Fitting a nanobody to a Planctomycetia monooxygenase

A surface made of loops, short stretches of strand and helix poses a mixed chemical problem. A binder has to cover greasy side chains without stranding the polar groups between them, because any backbone amide or carbonyl that gives up water needs a new partner. The target here was such a surface, on an antibiotic biosynthesis monooxygenase from Planctomycetia, and the binder was a nanobody.

Target sequence: MKINRRTLLASGTALAGLSYLGGGLQAGGAETATVPADAIILTAMVKAKTGQEEAVKKALMSMVEPTRQEPGCLCYNLHQSKSAPTNFMFYEQWASKKALDAHGKTPHMKALGGKLKGKTDKGGGVVFYELLE

Starting nanobody: QVKLEESGGGLVQAGGSLRLSCAASGRTLSGYTMGWFRQTPGKERELVAAIRWSGGNTHYADSVKGRFTISRDNAKSTVYLQMNSLKPEDTAVYYCAAWIPSTALIYWGPGTQVTVSS

A model of the two together, with the target as the first chain:
Amino acid sequence: MKINRRTLLASGTALAGLSYLGGGLQAGGAETATVPADAIILTAMVKAKTGQEEAVKKALMSMVEPTRQEPGCLCYNLHQSKSAPTNFMFYEQWASKKALDAHGKTPHMKALGGKLKGKTDKGGGVVFYELLE
Amino acid sequence: QVKLEESGGGLVQAGGSLRLSCAASGRTLSGYTMGWFRQTPGKERELVAAIRWSGGNTHYADSVKGRFTISRDNAKSTVYLQMNSLKPEDTAVYYCAAWIPSTALIYWGPGTQVTVSS
Repeated sequence: MKINRRTLLASGTALAGLSYLGGGLQAGGAETATVPADAIILTAMVKAKTGQEEAVKKALMSMVEPTRQEPGCLCYNLHQSKSAPTNFMFYEQWASKKALDAHGKTPHMKALGGKLKGKTDKGGGVVFYELLE
Repeated sequence: QVKLEESGGGLVQAGGSLRLSCAASGRTLSGYTMGWFRQTPGKERELVAAIRWSGGNTHYADSVKGRFTISRDNAKSTVYLQMNSLKPEDTAVYYCAAWIPSTALIYWGPGTQVTVSS
């Protein structure tokens, strides 16, 4: 069964027990949830300056729909920390390194720098992950 | 649920062409990305090409750019992969895939074998 090795932990989807034989030819429950071998999994954190939380939130929200329109985007979700409202985090999955590189060159990514200027603190960053289960 | 059915695979001589089709049913495809992945023995699946259903934006792996074309037919809920100038290295099982970028959930077709002989 191919699905177990690349199943996304963040999905929470109980992979079908997951009968994939012929199932792709019939409407069933979730047919499969597998991460491609070249998928890039990361978190990107942005820390707003105290008092700038709403402005930073608005700027980061503007990324969500345009990024989800990129054909190489597998997942793009924005989160705000409940305990530290200055901390925002994107959970991201990209179909390949090439797809992620293309994201870096988009007009919406280029525009984000200006929207965040003067409103963020140090402590943000990108962390890459390997899917284990 | 999205159900995917591939067709068009087979054996072809190097330099030849094939066209893969993937019919989708079960849901409207608004908001979906559809694409083709391929898998060779001993490796995991890799992206070949993807297309946004509503906007039509495309993305290609470097190894197929200029030779393969992904397209869609809205009326038939079908995505196509036109594969030209085929090489033995293109030999793989090709899987149709569909996903919405907010769920991290990818629906897969059963796969179709493409074999390119020297």

All structures and outcomes below were computed, and none was tested experimentally. Numbering runs sequentially along each chain, without an antibody scheme. Every substitution was in the binder, and each step was made on, and compared with, the parent, meaning the best design up to then.

At the start, the binder's CDR1 and CDR2 gathered around target Pro71, while CDR3 ran along the target from Cys73 to Asn77. The framework reached target Pro36, Ala95 and Lys98.

The A104F variant showed a loss in predicted affinity. In CDR3, Ala104 had rested against target Cys75, and the phenylalanine kept that contact while also reaching target Tyr91. An added aromatic contact looks attractive, and the contacts alone did not explain why it failed to pay.

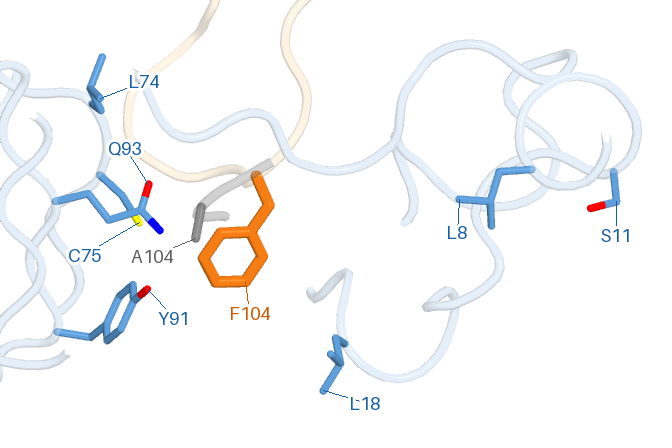
A104F near target Cys75, Tyr91 and Gln93, with the old side chain gray, the new one orange and target residues blue. Each close-up shows one of several predicted models, with close polar atoms joined by dashes; a bond that most other predictions lack is treated as absent in the text.

N57L, S102A and T103I together probably left the binder holding the target less tightly, by the model's estimate. Asn57 in CDR2 had lain against target Pro71, and in CDR3 the backbone of Ser102 had hydrogen-bonded to target Asn77, while Thr103 had no steady partner. All three polar side chains became nonpolar, but the variant could not be placed reliably, and no single culprit could be named.

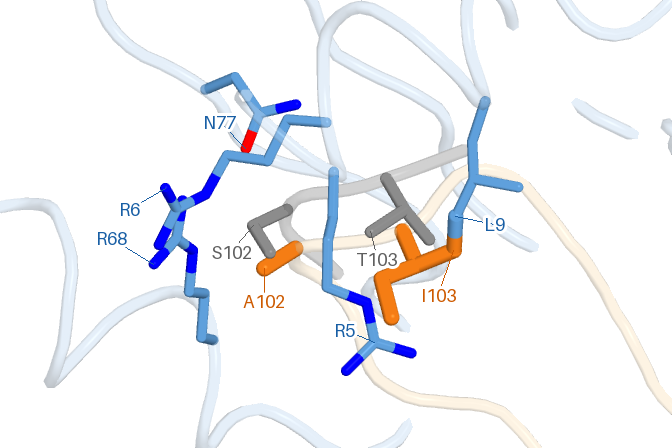
S102A and T103I, with target Arg6, Arg68 and Asn77.

In the next step, R52K with P101G sharply lowered predicted binding. Arg52 in CDR2 had hydrogen-bonded to target Gln69 and lain along Gln69 to Pro71. Pro101 in CDR3 had touched target Arg68 and made a main-chain hydrogen bond with Tyr76. No trustworthy complex emerged. Lysine keeps the charge but lacks arginine's flat guanidinium, and glycine frees a backbone that proline restrains, so either could have been responsible.

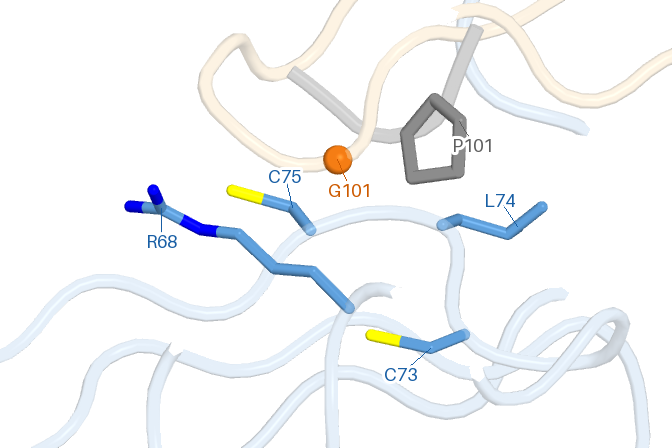
P101G, with target Arg68, Cys73, Leu74 and Cys75.

Binding with Y107N was predicted to improve, and this variant became the parent. Tyr107, at the end of CDR3, had only grazed target Ala30 and Glu31, and the asparagine grazed just Glu31. The binder also settled differently on the target. Shedding a large, little-used ring may have allowed that, though no new bond accounted for the gain.

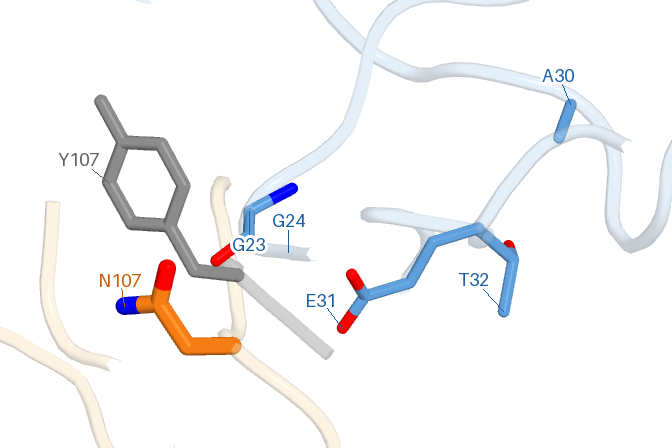
Y107N, with target Ala30, Glu31 and Thr32.

For P101S, S102N and A104T together, the model returned impaired binding. The main-chain bonds to target Tyr76 and Asn77 survived, and Ser101 kept the contact with Arg68 while adding a hydrogen bond to the backbone of Cys73. Thr104 brushed more of the target than alanine had, and binder Leu105 picked up target Thr32. Losing proline's rigidity may have outweighed these additions, but that substitution was not isolated.

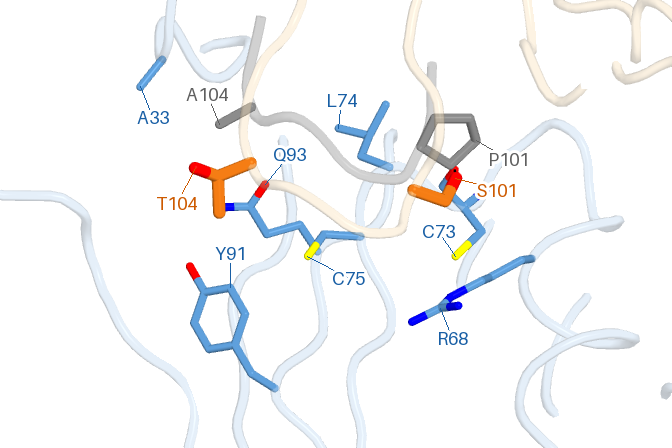
P101S and A104T, with target Arg68, Cys73, Cys75 and Tyr91.

The variant carrying I51V, P101G and S102T showed a large loss in computed affinity, with no dependable binding geometry. Ile51 in CDR2 had been marginal to target Pro71, whereas Pro101 and Ser102 had supplied the bonds to target Tyr76 and Asn77. Glycine at 101 had now appeared in two severe losses, which cast suspicion on a floppier CDR3, although other substitutions accompanied it both times.

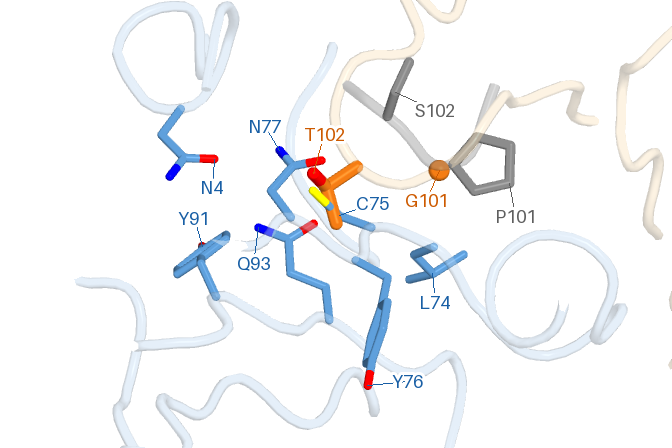
P101G and S102T laid onto the parent's pose, with target Cys75, Tyr76 and Asn77.

N57L, I100D and L105Y were expected to leave the binder gripping more tightly, and all three were carried forward. Leu57 lay against target Pro71 as asparagine had, offering a wholly nonpolar partner to the ring. In CDR3, Asp100, like the isoleucine before it, only skimmed target Leu74. As the binder repositioned, residue 105 traded target Ile3 and Ala33 for Arg6, whose guanidinium can suit an aromatic ring. Credit could not be divided, but N57L, present in an earlier loss, was evidently tolerable in this company.

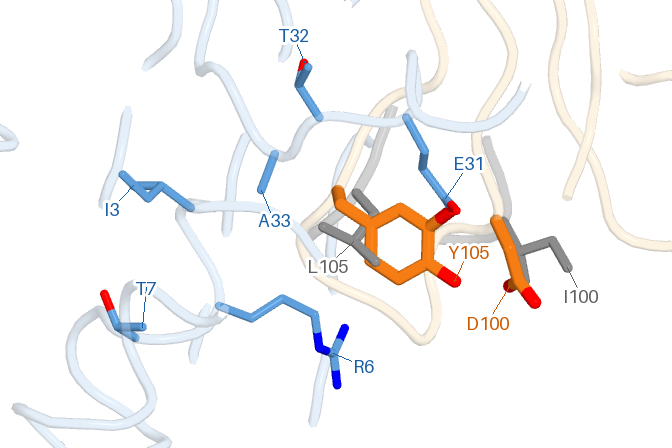
L105Y and I100D, with target Ile3, Arg6 and Ala33.

Here L57F lowered predicted binding. The phenylalanine kept leucine's contact with target Pro71 and extended to Gln69, and the binder moved. Aromatic rings often stack well on proline, but this one may have been too bulky to do so without disturbing its neighbours.

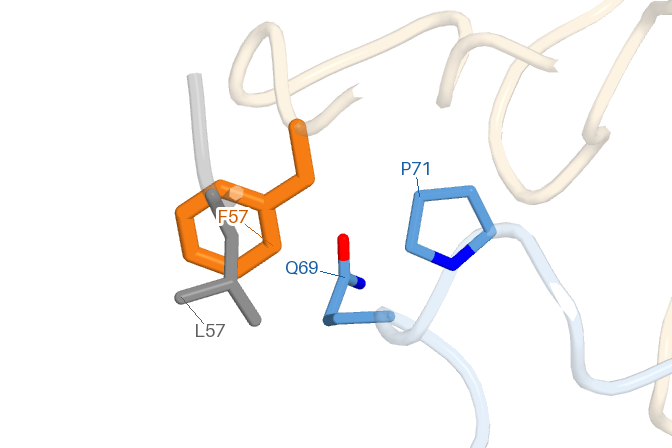
L57F, with target Gln69 and Pro71.

Modelled binding with T58H and D100L worsened. Before and after, residue 58 in CDR2 was at the fringe of target Pro71 and residue 100 at the fringe of Leu74. The binder shifted, however, and its His59 lost contact with target Ala99. The cost may therefore have been indirect, and a hydrophobic side chain at 100 bought no closer fit.

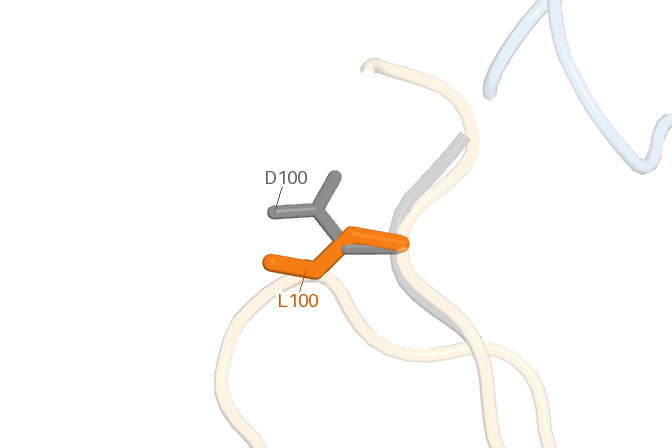
D100L, with the old binder laid onto the new pose and no target residue close enough to be drawn.

For T103Y, the prediction was essentially unaltered binding, and the parent was retained. Thr103 had lightly touched target Arg6, Leu74 and Cys75, and the tyrosine brushed only the latter two in a somewhat different pose. This position seemed to have room for a ring but little use for one.

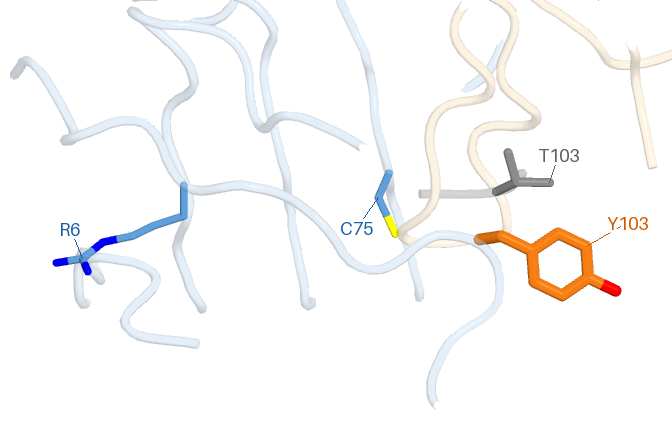
T103Y, with target Arg6 and Cys75.

The W99R, Y105K and I106S variant suffered a steep drop in predicted affinity. Trp99 had hydrogen-bonded to the backbone of target Cys73 and leaned on Leu74, Ile106 had covered target Pro36 and Leu74, and Tyr105 had met Arg6. The model found no convincing complex. These CDR3 substitutions plausibly stripped the nonpolar cover from Leu74 and put a positive charge near an arginine.

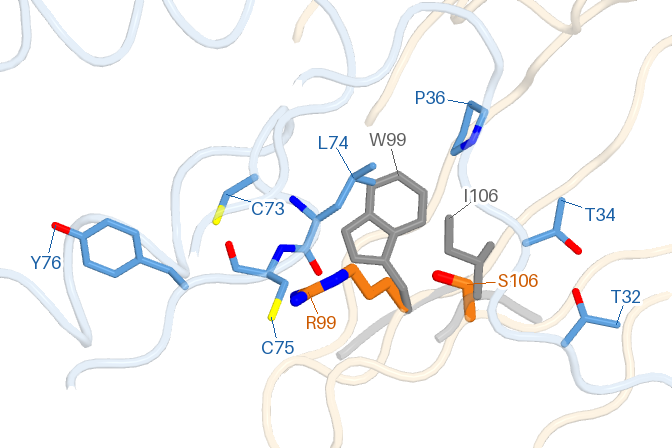
W99R and I106S laid onto the parent's pose, with target Pro36, Cys73 and Leu74.

T33K, T58S and A104M were predicted to leave the binder holding far less tightly, again without a reliable placement. Thr33 in CDR1 had sat against target Pro71, while Thr58 was peripheral to that proline and Ala104 to Arg6, Cys75 and Gln93. A long, charged lysine in threonine's place was a natural suspect, though the methionine could also have crowded the interface.

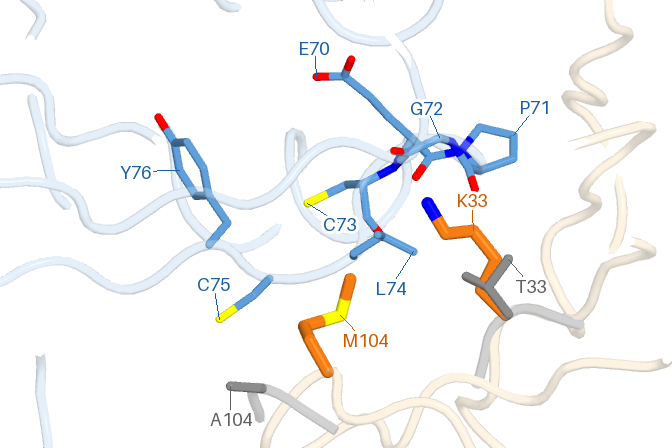
A104M and T33K laid onto the parent's pose, with target Pro71, Leu74 and Cys75.

Here W99L alone greatly lowered computed binding and left the binder's position uncertain. Leucine is hydrophobic, but it has neither the broad face that tryptophan presented to target Leu74 nor a ring NH to offer the backbone of Cys73. Greasiness by itself was apparently not enough at this position.

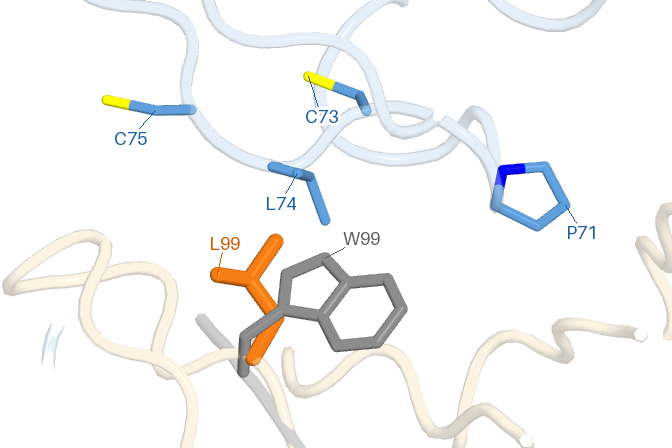
W99L laid onto the parent's pose, with target Pro71, Cys73 and Leu74.

Predicted binding with S54N, T58I and Y105D worsened greatly. In CDR2, residue 54 lost its slight touch on target Gln69, and Ile58 stayed marginal to Pro71. Asp105 gave up tyrosine's contact with target Arg6 and formed no salt bridge despite its opposite charge. In the altered pose, binder Arg52 lost its hydrogen bond to Gln69 and its contact with Pro71, and His59 left target Ala99. The damage thus spread beyond the substituted residues.

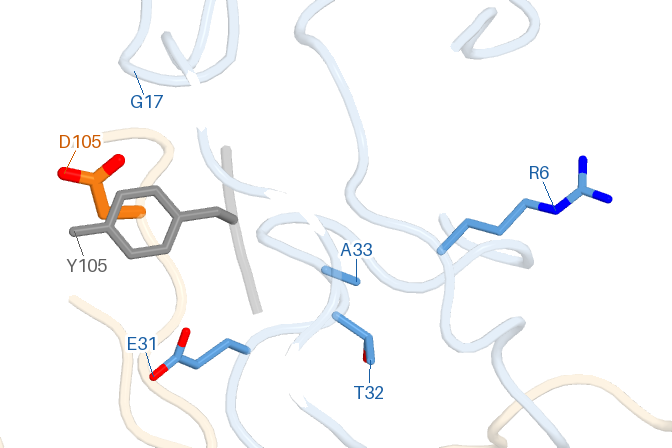
Y105D, with target Arg6, Glu31 and Ala33.

For L57V, the model gave severely impaired binding and no well-defined complex. Leu57 had lain against target Pro71, and valine is shorter and branches right beside the backbone. Since asparagine and leucine both reached the proline and the bulkier phenylalanine fared worse than leucine, length and shape probably mattered more than hydrophobicity alone.

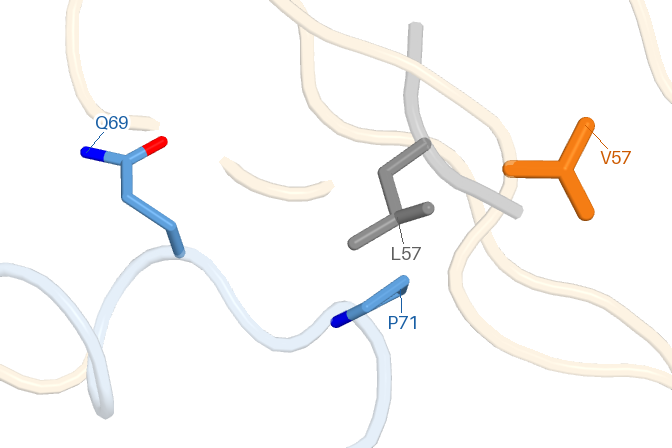
L57V laid onto the parent's pose, with target Gln69 and Pro71.

The T33G and I106Y variant showed a large loss in predicted affinity and could not be docked with confidence. Glycine removed the side chain that had met target Pro71, and tyrosine put a large ring where isoleucine had fitted against Pro36 and Leu74. A gap at one spot, crowding at the other, or both could explain the result.

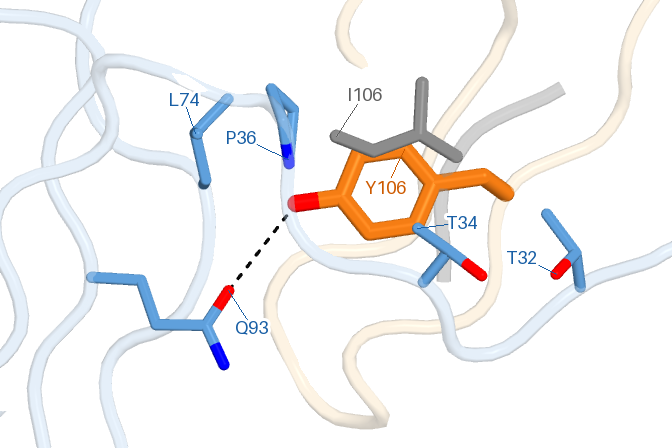
I106Y, with target Pro36, Leu74 and Gln93.

G31D with G55T probably tightened binding, according to the model, and both were kept. Neither glycine had made steady contact. Asp31 in CDR1 still made none, and Thr55 in CDR2 just grazed target Gln69. The binder adjusted so that its Ser54 gained a hydrogen bond to Gln69, while Arg52 came away from Pro71. Replacing glycines may have steadied the loops, though neither substitution was tried alone.

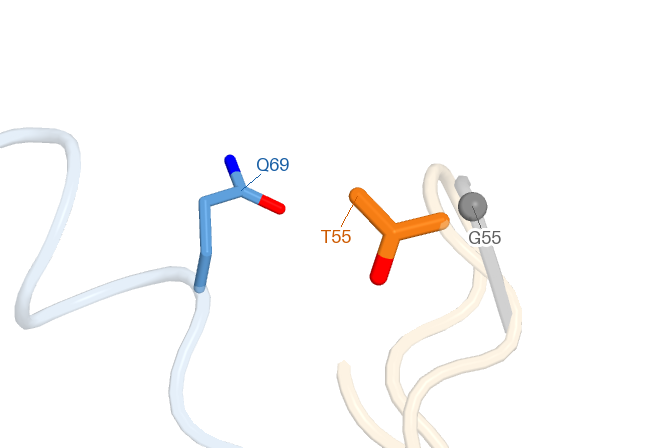
G55T beside target Gln69, with the old binder laid onto the new pose.

That variant was the best overall, carrying G31D, G55T, N57L, I100D, L105Y and Y107N. Its predicted binding was far better than that of the starting nanobody, with moderate confidence in the interface.

Final nanobody: QVKLEESGGGLVQAGGSLRLSCAASGRTLSDYTMGWFRQTPGKERELVAAIRWSTGLTHYADSVKGRFTISRDNAKSTVYLQMNSLKPEDTAVYYCAAWDPSTAYINWGPGTQVTVSS

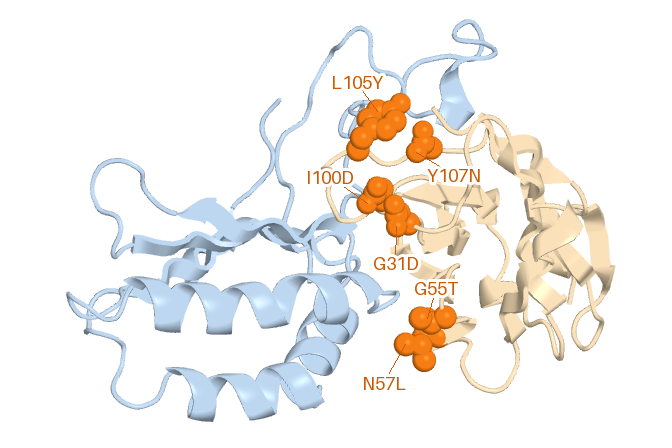
The whole final complex, with the target pale blue, the binder pale orange and side chains that differ from the start as orange spheres.

The predictions favored a binder that fits closely around target Pro71 and Leu74 and satisfies the backbone nearby. The clearest preferences, from single substitutions, were tryptophan at binder 99 for Cys73 and Leu74, and leucine over valine or phenylalanine at 57 for Pro71. Combined substitutions suggested keeping a small Thr33 against Pro71, an aliphatic Ile106 over Pro36 and Leu74, and a rigid Pro101 with Ser102 for main-chain bonds to Tyr76 and Asn77. Target Gln69 took hydrogen bonds from binder Arg52 and Ser54. Binder His59 and the salt bridge from Asp62 to target Lys98 also persisted, but were never varied.

The modelled gains came largely from the margins, including asparagine in place of tyrosine at 107 and the replacement of glycines 31 and 55. Tyr105 arrived with one such gain, though its contact with target Arg6 was no longer evident in the final model. The predictions argued against bulk at 104 and, less directly, against glycine at 101 and charge at 33 or 105. They also warned against judging a substitution by added contacts alone, since several variants touched more of the target and were predicted to bind less well.